Client: My target is CutA, the divalent-cation tolerance protein from Enterobacterales. Where is my antibody Fv expected to sit on it?

Target: MSDRPVCDVVVILCTAPDESCAQRLAKLLLEMQLAACVTLLPGAQSLYYWEGRLEQQTEVQMLIKSDISHQQALLAHLKHHHPYETPELLVLPVVGGDSDYLTWLNASLR

Starting Fv: VH: QVQLVQSGAEVKKPGASVKVSCKAFGYTFTTRYIHWVRQAPGQGLEWVGWINPNSGDTNYAQKFQGRVTMTRDTSISTAYMELSRLRSDDTAVYYCARNTGRRRALGIWGQGTMVTVSS VL: DIQMTQSPSSVSASVGDRVTIACRASESVYNYLNWYQQRPGKAPQLLIYAADKLQSGVPSRFSGSGSGTDFTLTINSLQPEDFATYYCQQTYDGLLTFGGGTKLEIK

Co-folded model of the target and the binder:
Amino acid sequence: MSDRPVCDVVVILCTAPDESCAQRLAKLLLEMQLAACVTLLPGAQSLYYWEGRLEQQTEVQMLIKSDISHQQALLAHLKHHHPYETPELLVLPVVGGDSDYLTWLNASLR
Amino acid sequence: QVQLVQSGAEVKKPGASVKVSCKAFGYTFTTRYIHWVRQAPGQGLEWVGWINPNSGDTNYAQKFQGRVTMTRDTSISTAYMELSRLRSDDTAVYYCARNTGRRRALGIWGQGTMVTVSS
Amino acid sequence: DIQMTQSPSSVSASVGDRVTIACRASESVYNYLNWYQQRPGKAPQLLIYAADKLQSGVPSRFSGSGSGTDFTLTINSLQPEDFATYYCQQTYDGLLTFGGGTKLEIK
């Protein structure tokens, strides 16, 4: 049984324009201990309407593992350092996971 | 029509503070950041910082940390920039501006506010 | 921090000339590079965003090129209203950094 509620762990989705930007943002969060792990998935295709036009861009999907107590600071730093004014910043609650991994995740944020 | 209208010129002494306003027209004020950019006489453009009018969150250029405060009043669609402990090299035209796309490309500008700091 | 360097600092040209203005970033900003025009006594106006995309209402005689660290603004067939100061600006790192400007004067 985990010593922490599983509902306190989150995955944050954020897209970056390229791998260099994604690595810069990931390193920032890890150095500040706001994230335990950041997984970078290159080759994402983002399609959306912006001011009436259909846009299509190749981006890097970031999967950022953190917890609720660090979430606000994490989101603020991403907004301040991201090249987009309104970047993708979605918080997904983790409903469960391996207790050893979740314990490691929590210990990494201290 | 989308428009940013700024407060009038200010004359201040060294050590004082100045508060410049920027009123937005023609769009929903909370949907776009307001950036502040200054220009000393005969000099180039210098980014001061931004405010997110929806949340009140700010980001300041390192040069201005500790001296600038950006605020807003959403009820009157107005952003403010206050610069404290003024010195003569703060003499400049101060512009507010906002983006027109997803990126931080400043497509809409206020008319500028001249702030003069002299003894 | 990313530094932006423009060259030349000024250029003299005649109506009808073709002018190029250079902008260099101290590290890659990819295509997160904008160009602005500022006529004397006026607020800046956005000309080009994303290195090479014209802002709405900007004449086609303006064009931008480059990526990474080296960028160019080109004005083909100068008009009297084009005599102004031009600024590049990077936005890649979440900060907005302007170049020092290039003043385009009548010869």

Consultant: Mainly on the helix end and loop from Lys79 to Glu88, with patches around Pro17 to Arg24 and Tyr48 to Glu51. Numbering is sequential along each chain. HC and LC mark the antibody's heavy and light chains, and unmarked residues are the target's. All structures and outcomes here are computed predictions, untested by experiment.

Client: What does LC tyrosine 30 to asparagine do?

Consultant: Predicted affinity increases greatly, making this mutant the current lead. The tyrosine rests against Ser20, whereas asparagine hydrogen-bonds to Asp18. A compact polar group seems to suit that acidic neighbour.

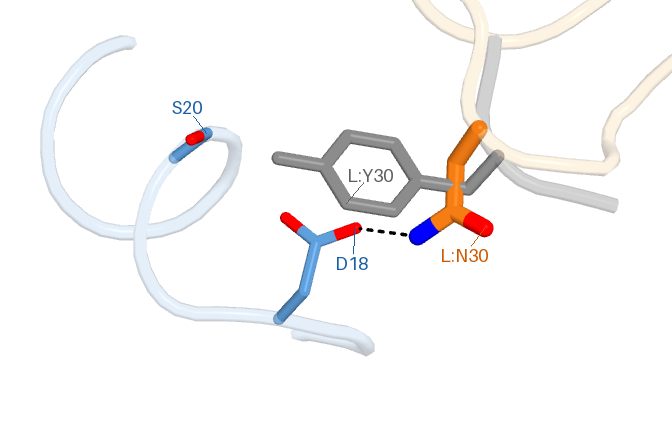
LC tyrosine 30 to asparagine, with the old side chain gray, the new one orange, and target Asp18 and Ser20 blue. In every panel, a dashed line is a polar contact in that particular model; the text goes by what most predictions agree on, which may be fewer bonds.

Client: And HC arginine 32 to glutamine with HC asparagine 59 to aspartate?

Consultant: That pair comes out behind in the prediction. Neutral glutamine gives up the salt bridge to Glu51. HC Asp59 gains a hydrogen bond to His80, but HC Asp57 and HC Thr58 lose theirs. Either mutation could be responsible.

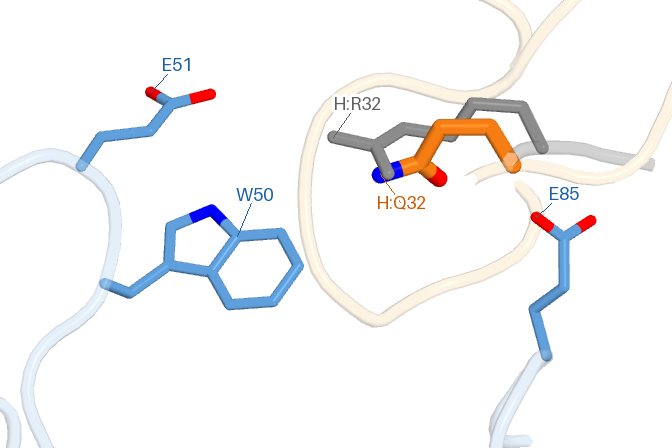
HC arginine 32 to glutamine, with target Trp50, Glu51 and Glu85.

Client: How about HC tyrosine 33 to leucine plus LC glycine 94 to histidine?

Consultant: Predicted affinity decreases sharply. Leucine still touches Glu85 but cannot make tyrosine's side-chain hydrogen bond to its backbone. The new histidine lies against His80 and His81, while HC Trp50, HC Asp57 and HC Thr58 lose interactions with His80, possibly through crowding.

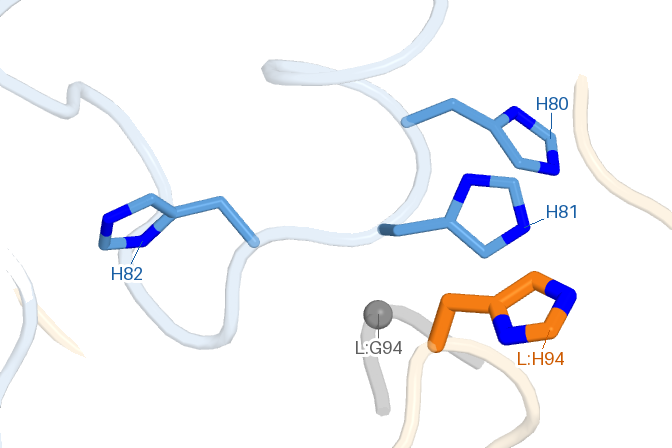
LC glycine 94 to histidine, with target His80, His81 and His82.

Client: LC aspartate 93 to glycine?

Consultant: It falls behind in the prediction. Both residues only graze Arg24, His80 and His81, so the contacts offer no clear reason. Glycine might loosen the loop.

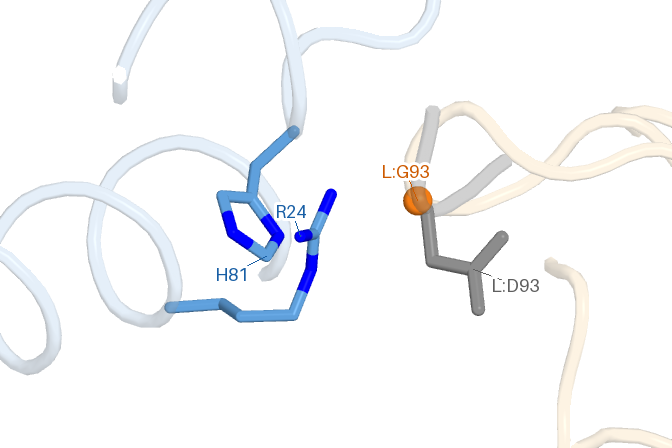
LC aspartate 93 to glycine, with target Arg24 and His81.

Client: What of HC arginine 32 to glycine with HC tyrosine 33 to phenylalanine?

Consultant: Together they decrease predicted affinity. The Glu51 salt bridge disappears, and phenylalanine leans on Glu85 without tyrosine's hydrogen bonds. HC Asn99 also loses its bond to Glu85, and a new salt bridge there from HC Arg104 apparently cannot compensate.

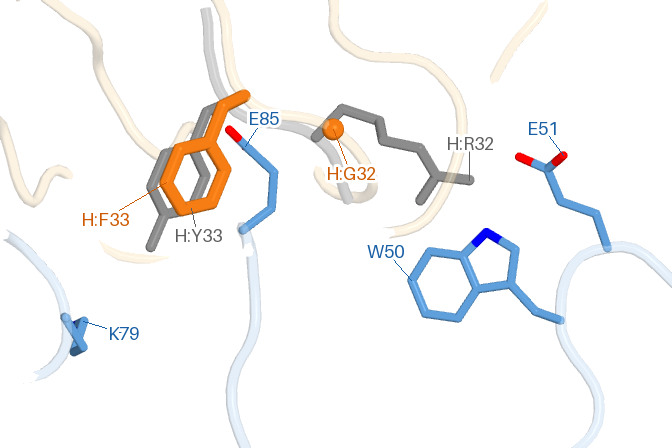
HC tyrosine 33 to phenylalanine and HC arginine 32 to glycine, with target Trp50, Glu51, Lys79 and Glu85.

Client: HC tyrosine 33 to arginine, alongside LC asparagine 30 to arginine?

Consultant: The prediction puts this mutant behind. The arginines form salt bridges with Glu85 and Asp18 respectively, but hydrogen bonds from HC Asp57 to His80 and HC Asn99 to Glu85 vanish, as does LC Tyr92's packing against Asp18. Matching charges may not repay disturbing the neighbours.

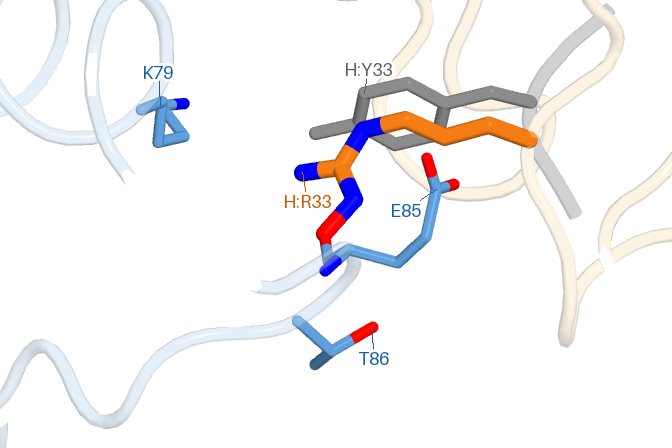
HC tyrosine 33 to arginine, with target Lys79, Glu85 and Thr86.

Client: What happens with LC threonine 91 to methionine?

Consultant: Predicted affinity decreases. Either side chain merely brushes Pro83, which leaves the result unexplained.

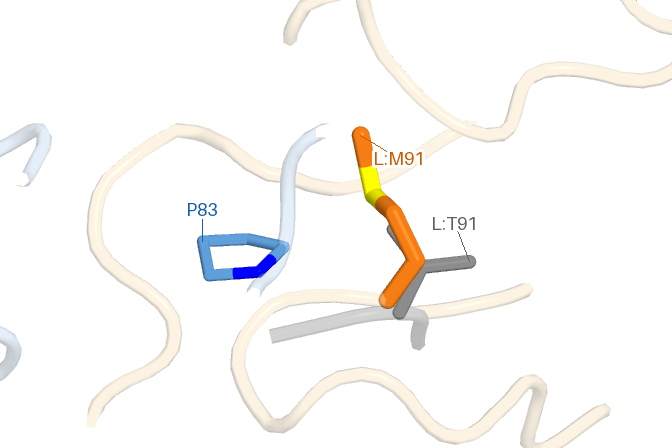
LC threonine 91 to methionine, with target Pro83.

Client: And HC glycine 101 to leucine?

Consultant: It comes out about level in the prediction, so glycine stays. The extra bulk finds no more contact than glycine's faint touch on target Trp50.

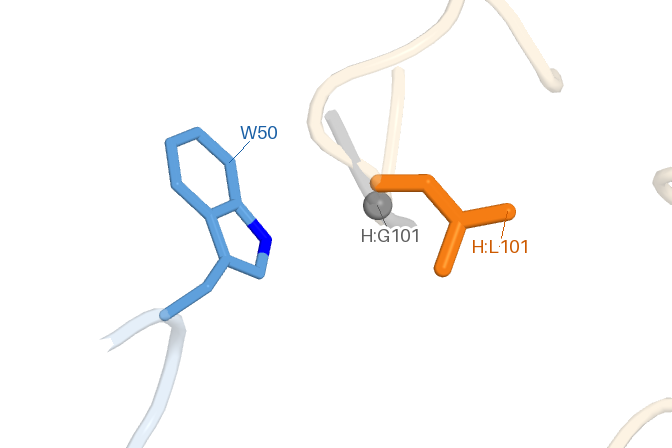
HC glycine 101 to leucine, with target Trp50.

Client: How does HC aspartate 57 to glutamate fare with HC asparagine 99 to tyrosine?

Consultant: Behind the current lead, in the prediction. Glutamate keeps the charge yet loses aspartate's salt bridge to Lys79 and hydrogen bond to His80. Tyrosine meets Glu85 without asparagine's hydrogen bond. The antibody also shifts on the target, perhaps to accommodate the larger side chains, and HC Arg98 takes over Glu51 from HC Arg32.

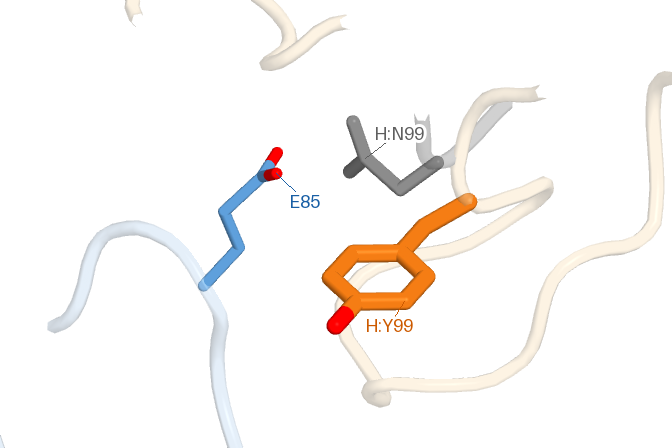
HC asparagine 99 to tyrosine, with target Glu85.

Client: HC tyrosine 33 to asparagine, plus HC asparagine 59 to threonine?

Consultant: Here predicted affinity decreases. HC Asn33 hydrogen-bonds to the Glu85 side chain, but the earlier bonds involving backbone atoms go. Threonine bonds to His80 while HC Asp57 and HC Thr58 stop doing so, apparently a poor exchange overall.

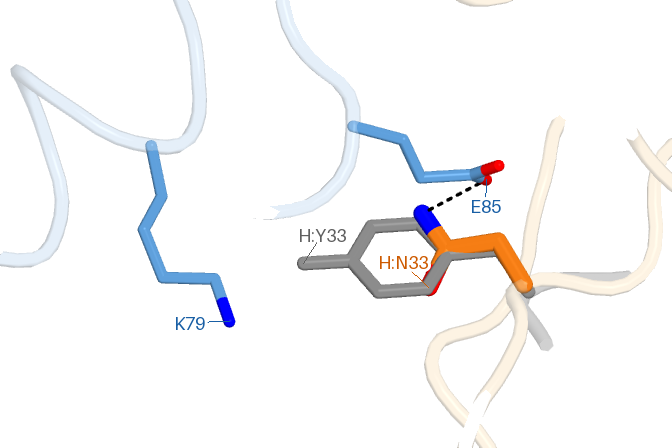
HC tyrosine 33 to asparagine, with target Lys79 and Glu85.

Client: What about HC arginine 102 to asparagine with LC tyrosine 32 to asparagine?

Consultant: Predicted affinity hardly changes, and neither is kept. HC Asn102 loses arginine's reach to Tyr48, Gln57 and Glu59, but retains the backbone pairing with Glu85 and bonds to the Glu85 and Thr86 backbone. LC Asn32 gives up the ring's packing on Pro17 and Pro83. Gains and losses may cancel.

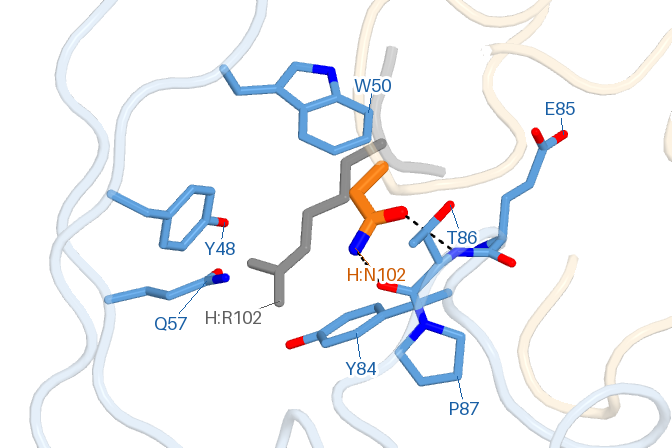
HC arginine 102 to asparagine, with target residues including Tyr48, Trp50, Tyr84, Glu85 and Thr86.

Client: And LC tyrosine 32 to phenylalanine?

Consultant: This mutant comes out ahead in the prediction and becomes the current lead. The ring keeps Pro17 and Pro83 and adds Tyr84, which HC Arg103 now also meets. Without its hydroxyl, it probably settles better among these largely nonpolar rings.

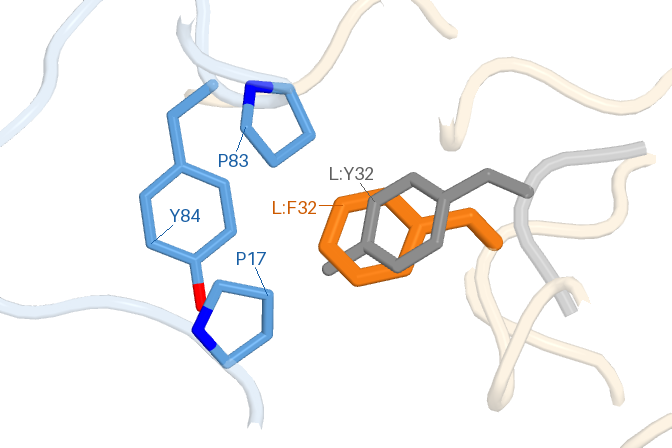
LC tyrosine 32 to phenylalanine, with target Pro17, Pro83 and Tyr84.

Client: HC asparagine 52 to aspartate, together with HC asparagine 99 to alanine?

Consultant: Predicted affinity increases, and both carry forward. Aspartate turns a glancing contact with Lys79 into a salt bridge, while alanine surrenders the hydrogen bond and packing with Glu85. The new charge pair is a plausible cause, though neither mutation appears alone.

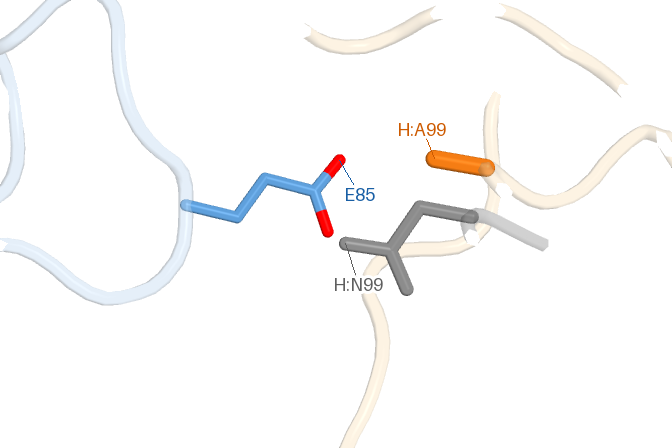
HC asparagine 99 to alanine, with target Glu85.

Client: What does HC threonine 100 to leucine do?

Consultant: The prediction is essentially unchanged, so threonine remains. Both residues only skim target Trp50 and Glu51.

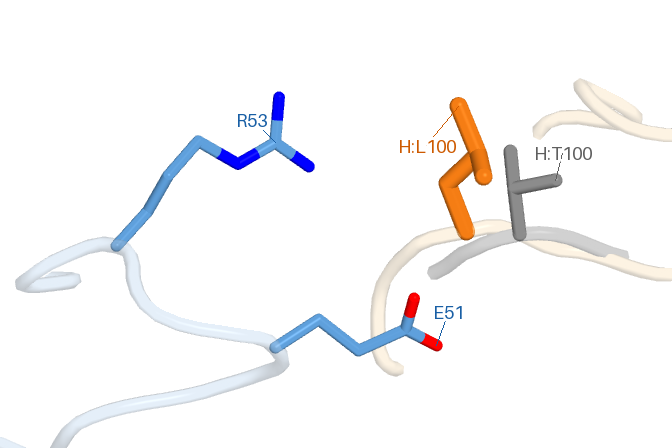
HC threonine 100 to leucine, with target Glu51 and Arg53.

Client: HC tyrosine 33 to lysine?

Consultant: It roughly ties with the current lead in the prediction and is not adopted. Lysine preserves tyrosine's packing and main-chain hydrogen bond with Glu85, and adds a bond to that residue's backbone. Its long stem may stand in for the ring.

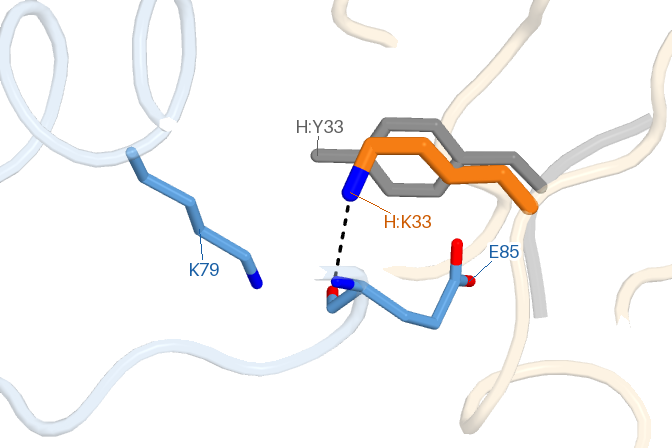
HC tyrosine 33 to lysine, with target Lys79 and Glu85.

Client: How about HC arginine 104 to lysine with LC asparagine 30 to serine?

Consultant: They come out ahead in the prediction, and both join the current lead. Lysine keeps the bond to the His82 backbone and trades the Glu85 salt bridge for packing against Pro83. Serine maintains the Asp18 hydrogen bond. Meanwhile HC Trp50 and HC Asp57 engage Lys79, so the benefit may be partly indirect and cannot be assigned to either mutation.

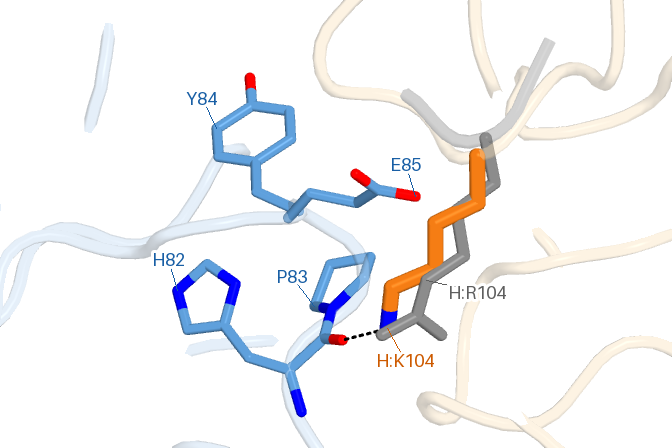
HC arginine 104 to lysine, with target His82, Pro83, Tyr84 and Glu85.

Client: And HC histidine 35 to glutamine?

Consultant: That decreases predicted affinity. Histidine hydrogen-bonds to Glu85, which glutamine scarcely reaches. The rigid ring probably holds its donor in a better position.

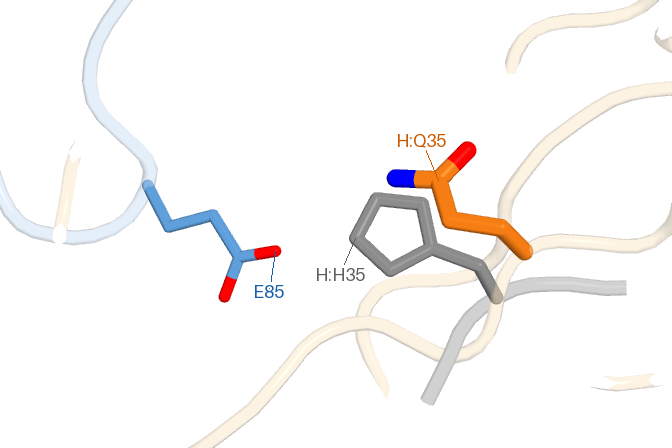
HC histidine 35 to glutamine, with target Glu85.

Client: HC glycine 101 to valine?

Consultant: Predicted affinity holds about steady, and glycine is retained. Valine adds only a marginal touch on Arg53 to the existing one on target Trp50.

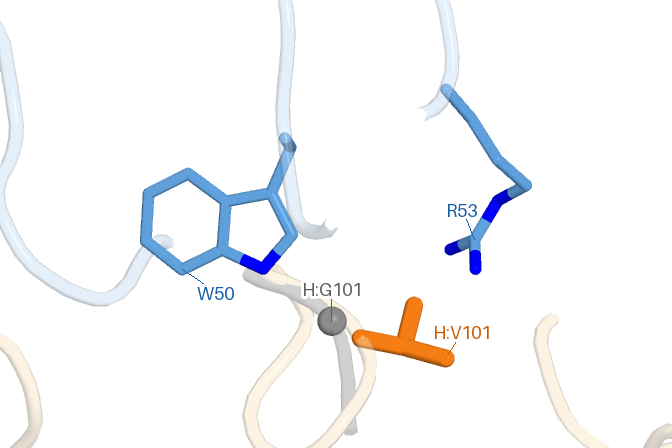
HC glycine 101 to valine, with target Trp50 and Arg53.

Client: Which design ranks highest overall?

Consultant: The one carrying HC Asp52, HC Ala99, HC Lys104, LC Ser30 and LC Phe32. It comes out far ahead of the start in the prediction, with a confidently modelled interface.

Its sequence: VH: QVQLVQSGAEVKKPGASVKVSCKAFGYTFTTRYIHWVRQAPGQGLEWVGWIDPNSGDTNYAQKFQGRVTMTRDTSISTAYMELSRLRSDDTAVYYCARATGRRKALGIWGQGTMVTVSS VL: DIQMTQSPSSVSASVGDRVTIACRASESVSNFLNWYQQRPGKAPQLLIYAADKLQSGVPSRFSGSGSGTDFTLTINSLQPEDFATYYCQQTYDGLLTFGGGTKLEIK

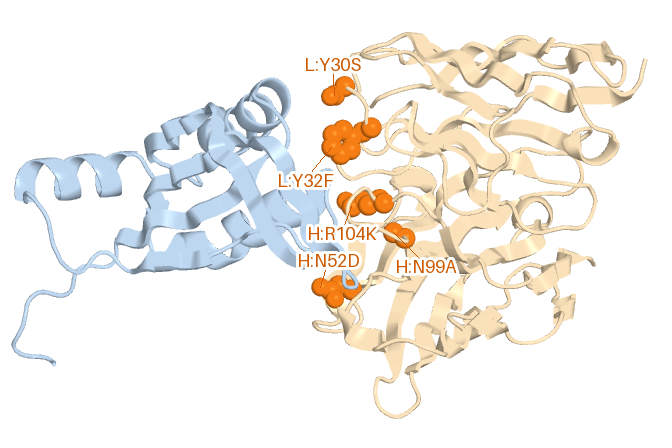
The whole final complex, with the target pale blue, the binder pale orange and side chains that differ from the start as orange spheres.

Client: So what does this target want from a binder?

Consultant: The predictions favor hydrogen bonds around Glu85, from the HC His35 side chain and the backbones of HC Tyr33 and HC Arg102, with tyrosine or lysine at HC 33 lying against it. They favor complementary charges on either side: HC Asp52 and HC Asp57 at Lys79, and HC Arg32 at Glu51. HC Lys104 supplies a long donor to the His82 backbone. On the light chain, they prefer a small polar residue at LC 30 for Asp18 and a nonpolar ring at LC 32 for Pro17, Pro83 and Tyr84.

Extra hydrophobic bulk at HC 100 or HC 101 brings no predicted gain. The predictions disfavor glutamine at HC 35, methionine at LC 91 and glycine at LC 93. They also argue against disturbing the hydrogen bonds to His80, even in return for new contacts, although that evidence comes only from paired mutations.